The starting design is a 90-residue minibinder that rests mainly on its helices against the target, a tRNA ligase phosphodiesterase domain-containing protein from the Parcubacteria group.

Target sequence: MLESPKPETRQEKMEGYLAAVLDEESKALLRAQFPPKHSQEFYHHMTIAFRPSKEQYEKYAGNLDGELELNIVGYAEDDRGQAVIVETPLSENSDPHITLSCAKGTSPVYSNELIKNAKAAGTVKPVNLKIRAKVKFASFKK

Starting binder sequence: QELELIFSRNLSLSEQAELVLAEYKRRLRAAGIDPDEVEPLDEIVEAASQSREALVEFYEGAPVYLKNGRVVAMRGGRLRFLEEEEEESQ

Backbone model:
């Protein structure tokens, strides 16, 4: 029930999310540079936008036909996870990142907390690495 | 509501997202659905952790697809199979 409706009309959202998905060479590069510390390995993507509007989709979709270069500028790790920090305007996230690995029982959702904590503590390791990905839409529908 | 309890706590967005994921898995199990039959649930919630609004949109209505092709979503505080729904109620 919409008790306090949004100030604007409801907007149709796409059922899925936009992501920058690493090509195989870039995945291998990250894994070589930052070997997995934890048993759940990801090395897969950076989230761009959850359930994007058509306008958001079009904003980012202009990169779909070619490879996208991502600037990796930081690395964080702890007892629960490993992630790299991406400097990019191509995400709705406040801390764009790529999850590398997670400990048993930890999900990639944790990477946001890992990065927040590492930034606050000043323990982010500076990195200067470029990798390639493609913007893809991961549909909830199969 | 479970979301009201999660968001009434003074937690970070990441902590709230982890609780949303855990609660959704609990509800799946209560409905007799193994959370591992819902791929890729962790990635969907990770994507939704961009904002509180996105987490709410996920939990309260986003369709979630099982490996066997069936679809579930939270409706009125209860997981429902969407095959039971009329298409968009024309």
């Amino acid at each position: 029930m919409l008790e306090s409706p949004k100030p604007e009309t409801r907007q149709e959202k796409m059922e899925g999310y936009l992501a920058a998905v690493l090509d195989e060479e870039s995945k291998a590069l990250l894994r070589a540079q930052f070997p997995p510390k934890h048993s759940q390995e990801f090395y897969h993507h950076m989230t761009i936008a959850f359930r994007p509007s058509k306008e958001q989709y079009e904003k980012y979709a202009g990169n779909l036909d070619g490879e996208l270069e991502l600037n990796i500028v930081g690395y964080a790790e702890d007892d629960r996870g490993q992630a790299v920090i991406v400097e990019t305007p191509l995400s709705e996230n406040s801390d764009p990142h790529i999850t590398l690995s997670c400990a048993k029982g930890t999900s990639p959702v944790y990477s946001n907390e890992l990065i927040k904590n590492a930034k606050a503590a000043g323990t982010v390791k500076p990195v200067n690495l470029k990798i390639r990905a493609k913007v893809k839409f991961a549909s909830f529908k199969k | 509501q479970e979301l009201e309890l999660i968001f009434s706590r003074n937690l970070s967005l990441s902590e709230q997202a982890e609780l949303v994921l855990a609660e959704y898995k609990r509800r799946l199990r209560a409905a007799g659905i193994d959370p591992d039959e819902v791929e890729p649930l962790d990635e969907i919630v990770e994507a939704a952790s961009q904002s509180r609004e996105a987490l709410v949109e996920f939990y309260e209505g986003a369709p979630v697809y099982l490996k066997n092709g069936r679809v579930v979503a939270m409706r009125g505080g209860r997981l429902r199979f969407l095959e039971e729904e009329e298409e968009e109620s024309q």

All structures here are computed, and each effect comes from comparing predicted interfaces, with nothing measured. The binder's third helix lies across the target's strand residues Tyr17 and Thr47 to Phe50, and also reaches target Pro108 and Val109. Its second helix meets the target helix bearing Val109 and Glu113, while its fourth faces target Phe50, Lys13 and Arg51. Binder Tyr65, on a strand, leans on the target's C-terminal residues. Each mutant is built on, and compared with, the best design so far, called the current lead.

The first mutant changes glutamine 50 to glutamate. This third-helix glutamine hydrogen bonds to target Asn93 and the backbone of Ile48 and Phe50, and lies against Ala49 and Glu92. The variant is predicted to lose affinity. It cannot be placed reliably on the target, perhaps because glutamate gives up the amide's hydrogen bond donor and brings a negative charge close to target Glu92.

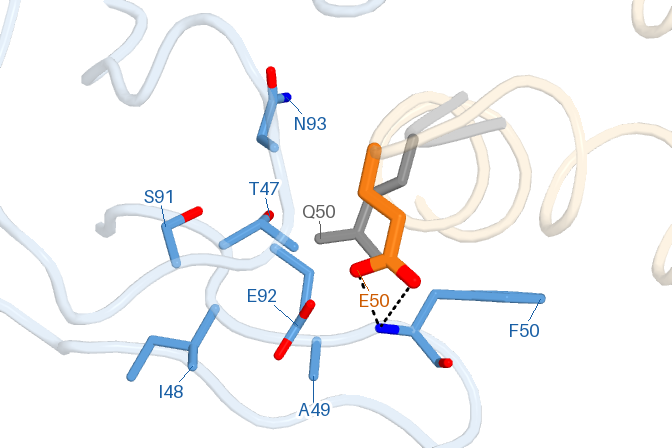
Glutamine 50 to glutamate near target Ile48, Phe50, Glu92 and Asn93, with the old side chain in gray, the new one in orange and target residues in blue. Throughout, dashed lines are the polar contacts of just the one model drawn; the text follows the consensus of the predictions, so the two can differ.

The next mutation is alanine 54 to glycine, in the fourth helix, where the methyl group touches target Phe50. For binding to the target, it is predicted to be harmful. No dependable arrangement emerges. Glycine removes a nonpolar contact and favors helices less than alanine, and either could account for the loss.

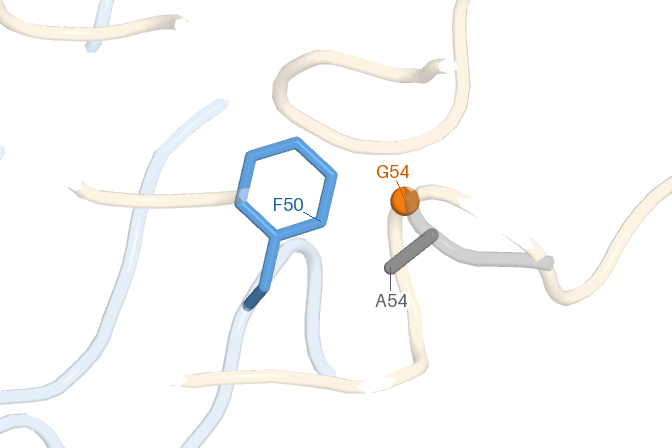
Alanine 54 to glycine beside target Phe50, with the mutant laid onto the earlier design's pose.

Glutamate 46 to arginine is paired with proline 63 to phenylalanine. The glutamate hydrogen bonds to target Thr47 and His97 and rests on Pro108 and Val109, while the proline, in a loop, touches target Glu15. Binding after these mutations is tentatively predicted to fall. The binder's position becomes uncertain. Charge reversal or a reshaped loop might be responsible, but the two cannot be separated.

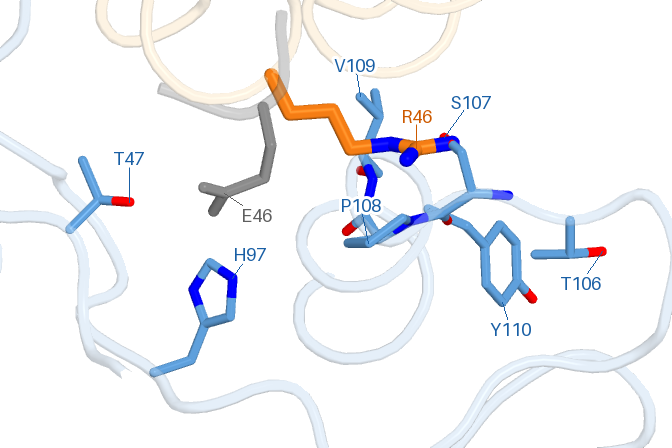
Glutamate 46 to arginine near target Thr47, His97, Pro108 and Val109, with the mutant laid onto the earlier design's pose.

Another pair combines glutamate 46 to methionine, at that same site, with phenylalanine 58 to tryptophan, where the fourth helix sets a ring against target Phe50. The modeled complex suggests that these mutations loosen binding. It offers no trustworthy contacts to inspect. Methionine cannot keep the glutamate's hydrogen bonds and tryptophan may crowd Phe50, though neither is tested alone.

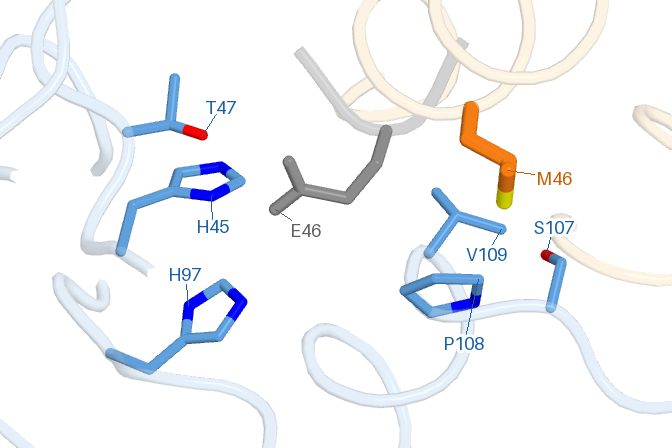
Glutamate 46 to methionine among target Thr47, His97, Pro108 and Val109.

Alanine 48 to valine alters a third-helix residue that also touches target Phe50. All told, this variant is expected to bind more weakly. The prediction does not settle on a clear fit, possibly because a branched side chain needs more room than the helix has beside the ring.

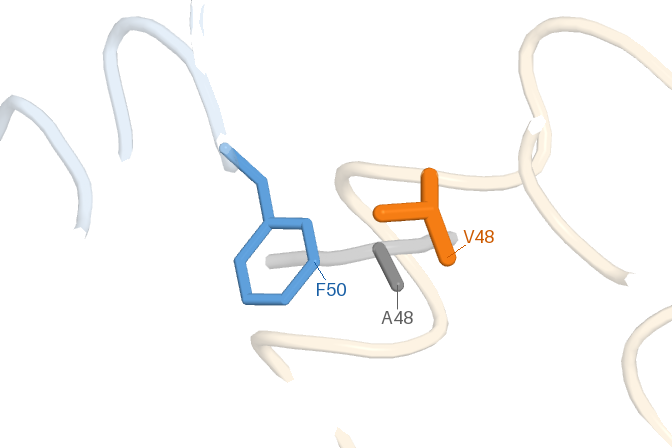
Alanine 48 to valine next to target Phe50.

Glutamate 57 to arginine concerns the fourth helix's salt bridges with target Lys13 and Arg51. When this mutation enters the current lead, still the starting design, predicted binding weakens. The docking is left in doubt, and the likely cause is a positive side chain facing positive target residues.

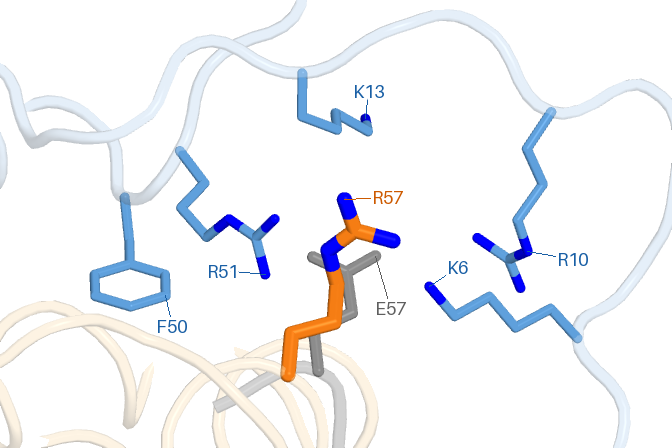
Glutamate 57 to arginine near target Lys13 and Arg51.

Glutamine 50 to isoleucine returns to the side chain that hydrogen bonds with target Asn93 and the nearby strand backbone. The variant gains greatly in predicted affinity and becomes the current lead. Ile50 fits against target Thr47, Ile48, Glu92 and Asn93 without those hydrogen bonds. Elsewhere, binder Ala17 and Ser49 reach target Val109 as binder Val45 draws away from it, and binder Glu43 leaves target Tyr17 and His45. The site appears to reward nonpolar bulk, plausibly because burying a polar group costs more in lost contact with water than its hydrogen bonds repay.

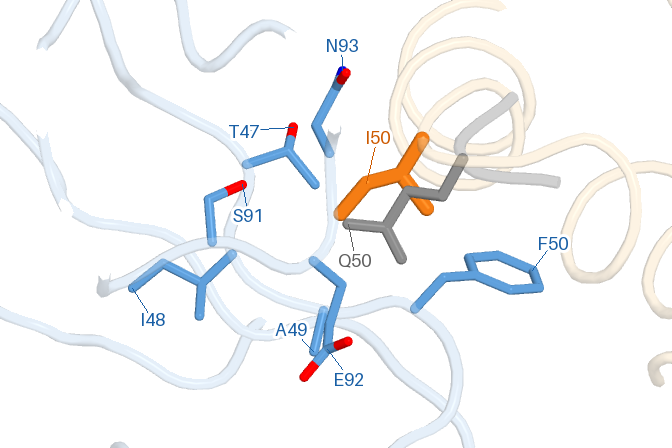
Glutamine 50 to isoleucine among target Thr47, Ile48, Glu92 and Asn93.

Isoleucine 50 to serine replaces the residue now seated between the target's Thr47 strand and Glu92 loop. For predicted binding, this is very harmful. No convincing complex forms. A small polar side chain probably leaves the site underfilled, consistent with isoleucine also outperforming glutamine and glutamate here.

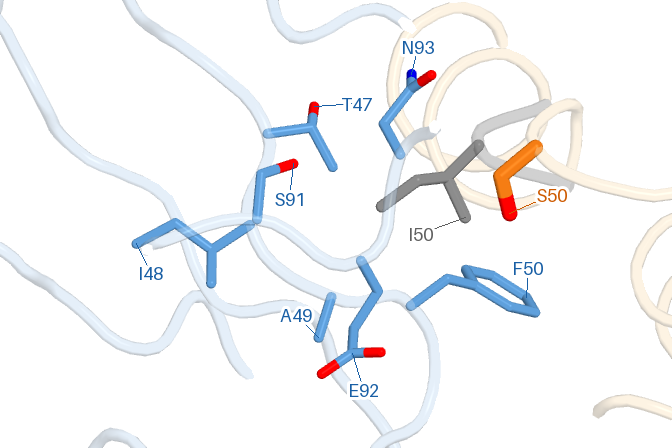
Isoleucine 50 to serine near target Thr47, Ile48, Glu92 and Asn93.

Glutamate 18 to glutamine affects a second-helix residue that forms a salt bridge with target Arg80. Binding after this mutation is, by prediction, sharply reduced. Gln18 only grazes target Arg80 and Val109, and binder Ala17 loses its contact with Val109. Since the side chains are similar in size, the missing charge is the most plausible explanation.

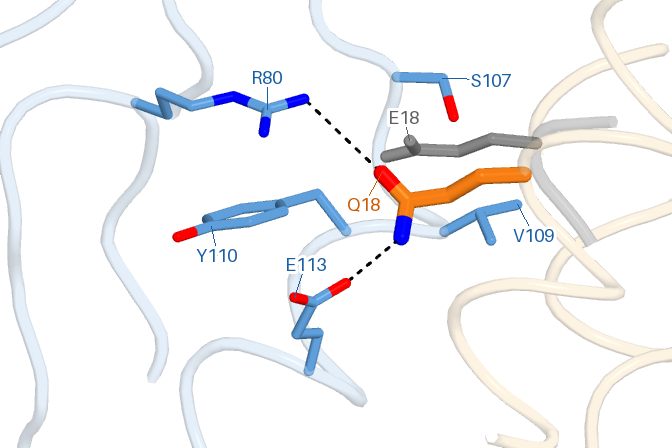
Glutamate 18 to glutamine near target Arg80 and Val109.

On the same helix, serine 14 to arginine replaces a residue that hydrogen bonds to the backbone of target Val109 and Glu113. The modeled complex suggests no real change in binding, so the serine stays. Arg14 lies against target Tyr110 and forms a salt bridge with Glu113, and binder Glu43 regains target Tyr17. These gains may be offset by the lost backbone bonds and by repulsion from nearby target Arg80.

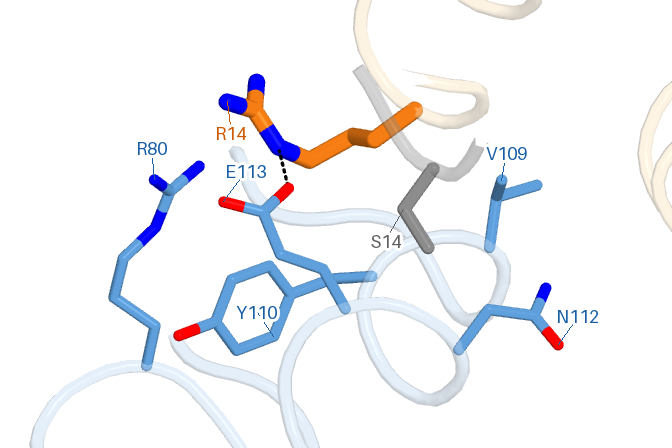
Serine 14 to arginine near target Arg80, Tyr110 and Glu113.

Phenylalanine 58 to tryptophan is next combined with tyrosine 65 to methionine. The phenylalanine contacts target Phe50, and the tyrosine rests on target Phe140 and Lys141. All told, the variant is predicted to bind far more weakly. Its placement is unreliable. Both mutants containing Trp58 fare poorly, but each has a second mutation, and here the loss of the tyrosine ring could matter as much.

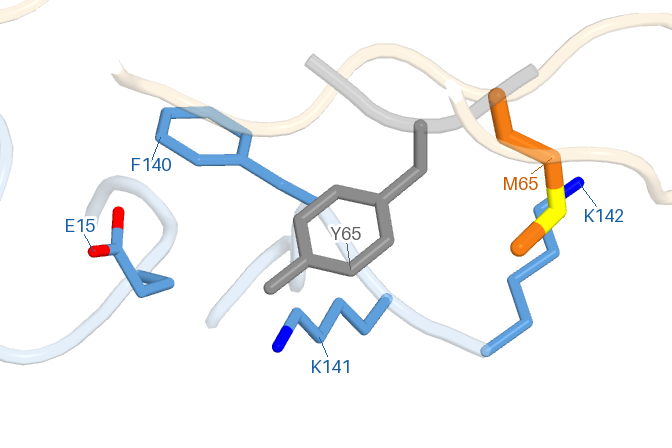
Tyrosine 65 to methionine beside target Phe140 and Lys141.

Aspartate 42 to asparagine accompanies tyrosine 65 to leucine. The aspartate, on the third helix, has no consistent target contact in the current lead, whereas the tyrosine covers target Phe140 and Lys141. When both mutations are introduced, predicted binding is greatly weakened. Asn42 just brushes target Pro108, and Leu65 scarcely reaches the target's C-terminal residues. Binder Ala62 and Pro63 pick up contacts there, but Ile50 loses target Thr47. A flat ring may suit this surface better than leucine, although a contribution from Asn42 cannot be excluded.

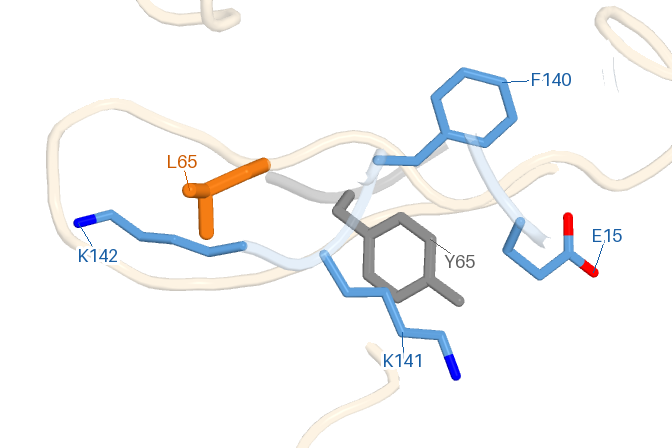
Tyrosine 65 to leucine beside target Phe140, Lys141 and Lys142.

Glutamate 57 to valine revisits the acidic partner of target Lys13 and Arg51. The variant suffers a large predicted loss of affinity. No well-defined binding mode remains. Valine brings no repelling charge, so the result suggests that the salt bridges are valuable in themselves.

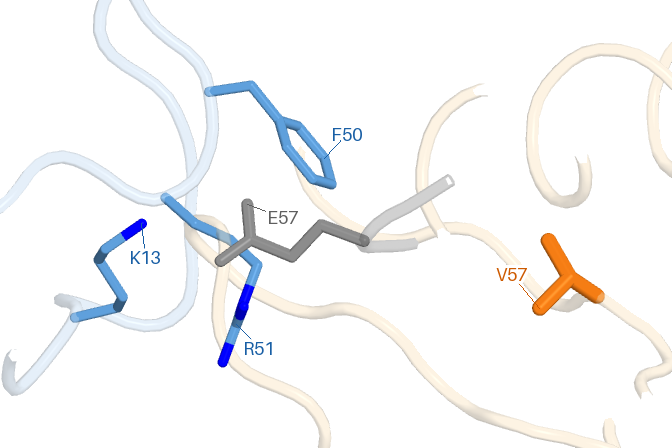
Glutamate 57 to valine near target Lys13 and Arg51, with the mutant laid onto the earlier design's pose.

Valine 45 to phenylalanine is tried with glutamate 57 to aspartate. The third-helix valine hardly touches target Val109, while the glutamate pairs with target Lys13 and Arg51. For binding, the combination is predicted to be beneficial, and both mutations pass into the current lead. Phe45 packs against Val109, and Asp57 keeps the salt bridges while nestling against Arg51. Binder Glu18 and Glu43 gain hydrogen bonds to target Ser107 and Tyr17, respectively, and binder Ala17 leaves Val109. Better nonpolar coverage and a shorter acid could each help, so neither can take the credit alone.

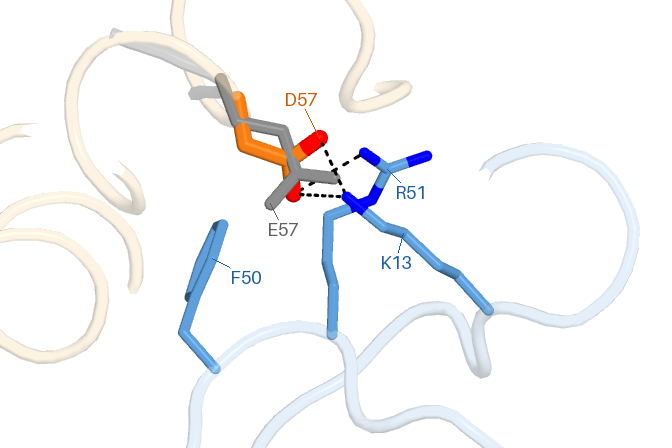
Glutamate 57 to aspartate beside target Lys13 and Arg51.

Alanine 47 to proline falls within the third helix, where the alanine touches target Tyr17 and Phe50. Computed binding after this mutation is much reduced. Pro47 retains only Tyr17, and the newly gained hydrogen bonds of binder Glu18 and Glu43 disappear, although binder Ala62 reaches target Phe50. Proline lacks the backbone hydrogen that a helix uses for bonding, so it probably distorts this central segment.

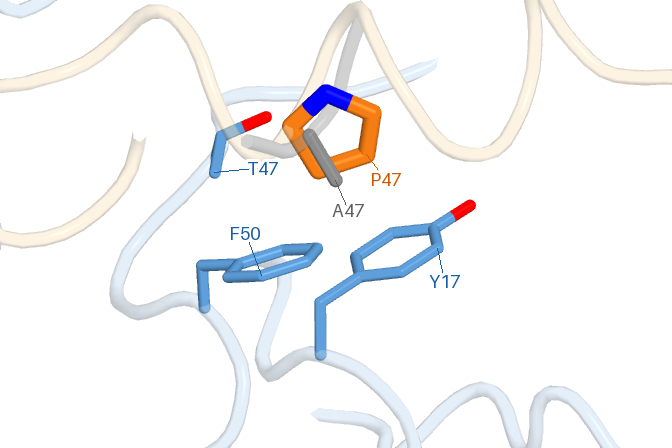
Alanine 47 to proline near target Tyr17, Thr47 and Phe50.

Proline 40 to aspartate lies in the loop before the third helix, where the proline rests against target Lys142. The modeled complex suggests that it tightens binding, and the mutant becomes the current lead. Asp40 itself makes only glancing contact with the lysine. However, binder Glu39 now meets Lys142 and the backbone of binder Gly61 hydrogen bonds to target Arg51, while binder Glu43 leaves target Tyr17. The benefit may be indirect, arising from a freer, more acidic loop beside the target's lysine-rich end.

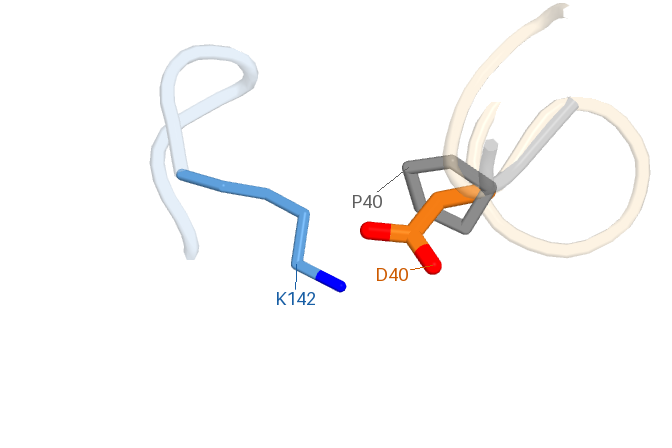
Proline 40 to aspartate beside target Lys142.

Glutamate 46 to valine changes a residue that, in the current lead, packs against target Pro108 and Val109 without its original hydrogen bonds. All told, the variant is predicted to bind about as well, and it is not carried forward. Val46 keeps the same packing, binder Glu43 returns to target Tyr17, and binder Asp57 adds a backbone hydrogen bond with target Arg51. In this background, position 46 seems to contribute surface contact more than charge.

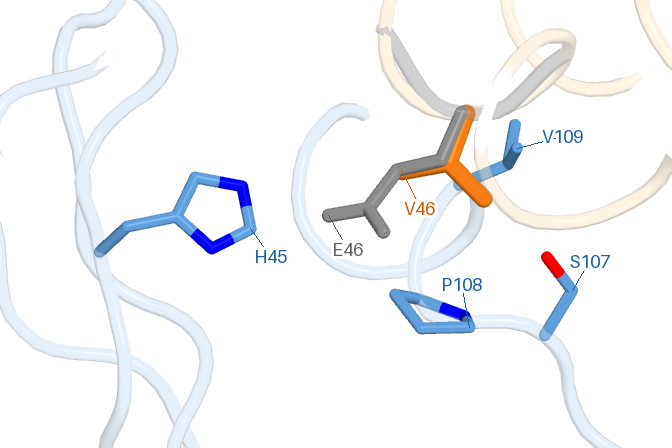
Glutamate 46 to valine against target Pro108 and Val109.

Glutamate 18 to glutamine is combined with alanine 47 to aspartate. The glutamate now only skims target Ser107, and the alanine touches target Tyr17. When the pair is introduced into the current lead, predicted binding is severely weakened. Gln18 meets target Val109, and Asp47 hydrogen bonds to target His45 and Thr47 while pressing on Tyr17 and Phe50. Despite further new contacts, binder Phe45 and Ser49 lose Val109, and binder Ser12 loses its hydrogen bond to target Glu113. Burying a charge beside aromatic rings may be costly, but Gln18 was damaging alone in an earlier lead and could explain the decline.

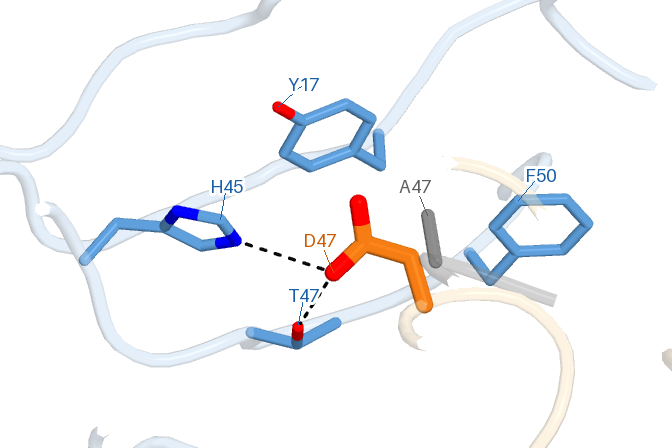
Alanine 47 to aspartate among target Tyr17, His45, Thr47 and Phe50.

The best design overall therefore carries glutamine 50 to isoleucine, valine 45 to phenylalanine, glutamate 57 to aspartate and proline 40 to aspartate. Its interface is modeled with confidence, and it is predicted to bind far better than the starting design.

Final binder sequence: QELELIFSRNLSLSEQAELVLAEYKRRLRAAGIDPDEVEDLDEIFEAASISREALVDFYEGAPVYLKNGRVVAMRGGRLRFLEEEEEESQ

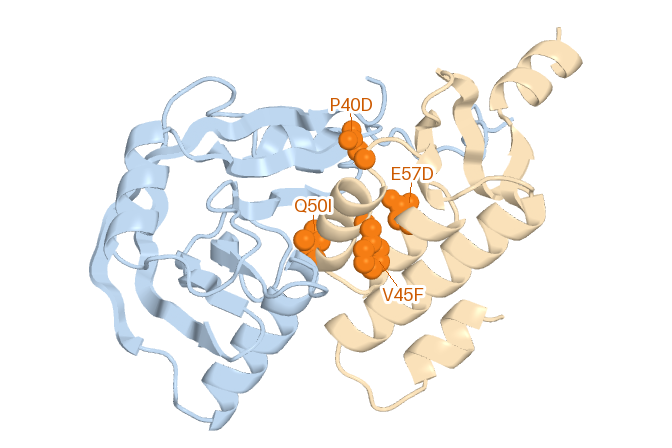
The whole final complex, with the target in pale blue, the binder in pale orange and the side chains that differ from the start as orange spheres.

For this target, the predictions favor a nonpolar center bordered by acidic residues. The largest gain comes from isoleucine at binder position 50, filling the space beside target Thr47, Glu92 and Asn93. Alanines at binder positions 47, 48 and 54 suit the close approach to target Tyr17 and Phe50. Binder Phe58 and Tyr65 are best retained against target Phe50 and Phe140, and Phe45 covers target Val109, though these preferences rest on paired mutations. At the edges, the models favor an acid at position 57 facing target Lys13 and Arg51, an acidic loop at 39 and 40 near target Lys142, and glutamate at 18, even though its salt bridge does not persist in the final complex. Positions 14 and 46 tolerate some change. The predictions argue against polar residues at 50, proline at 47, valine at 48, glycine at 54, and loss or reversal of the charge at 57, and they show that added hydrogen bonds or salt bridges need not make a better design.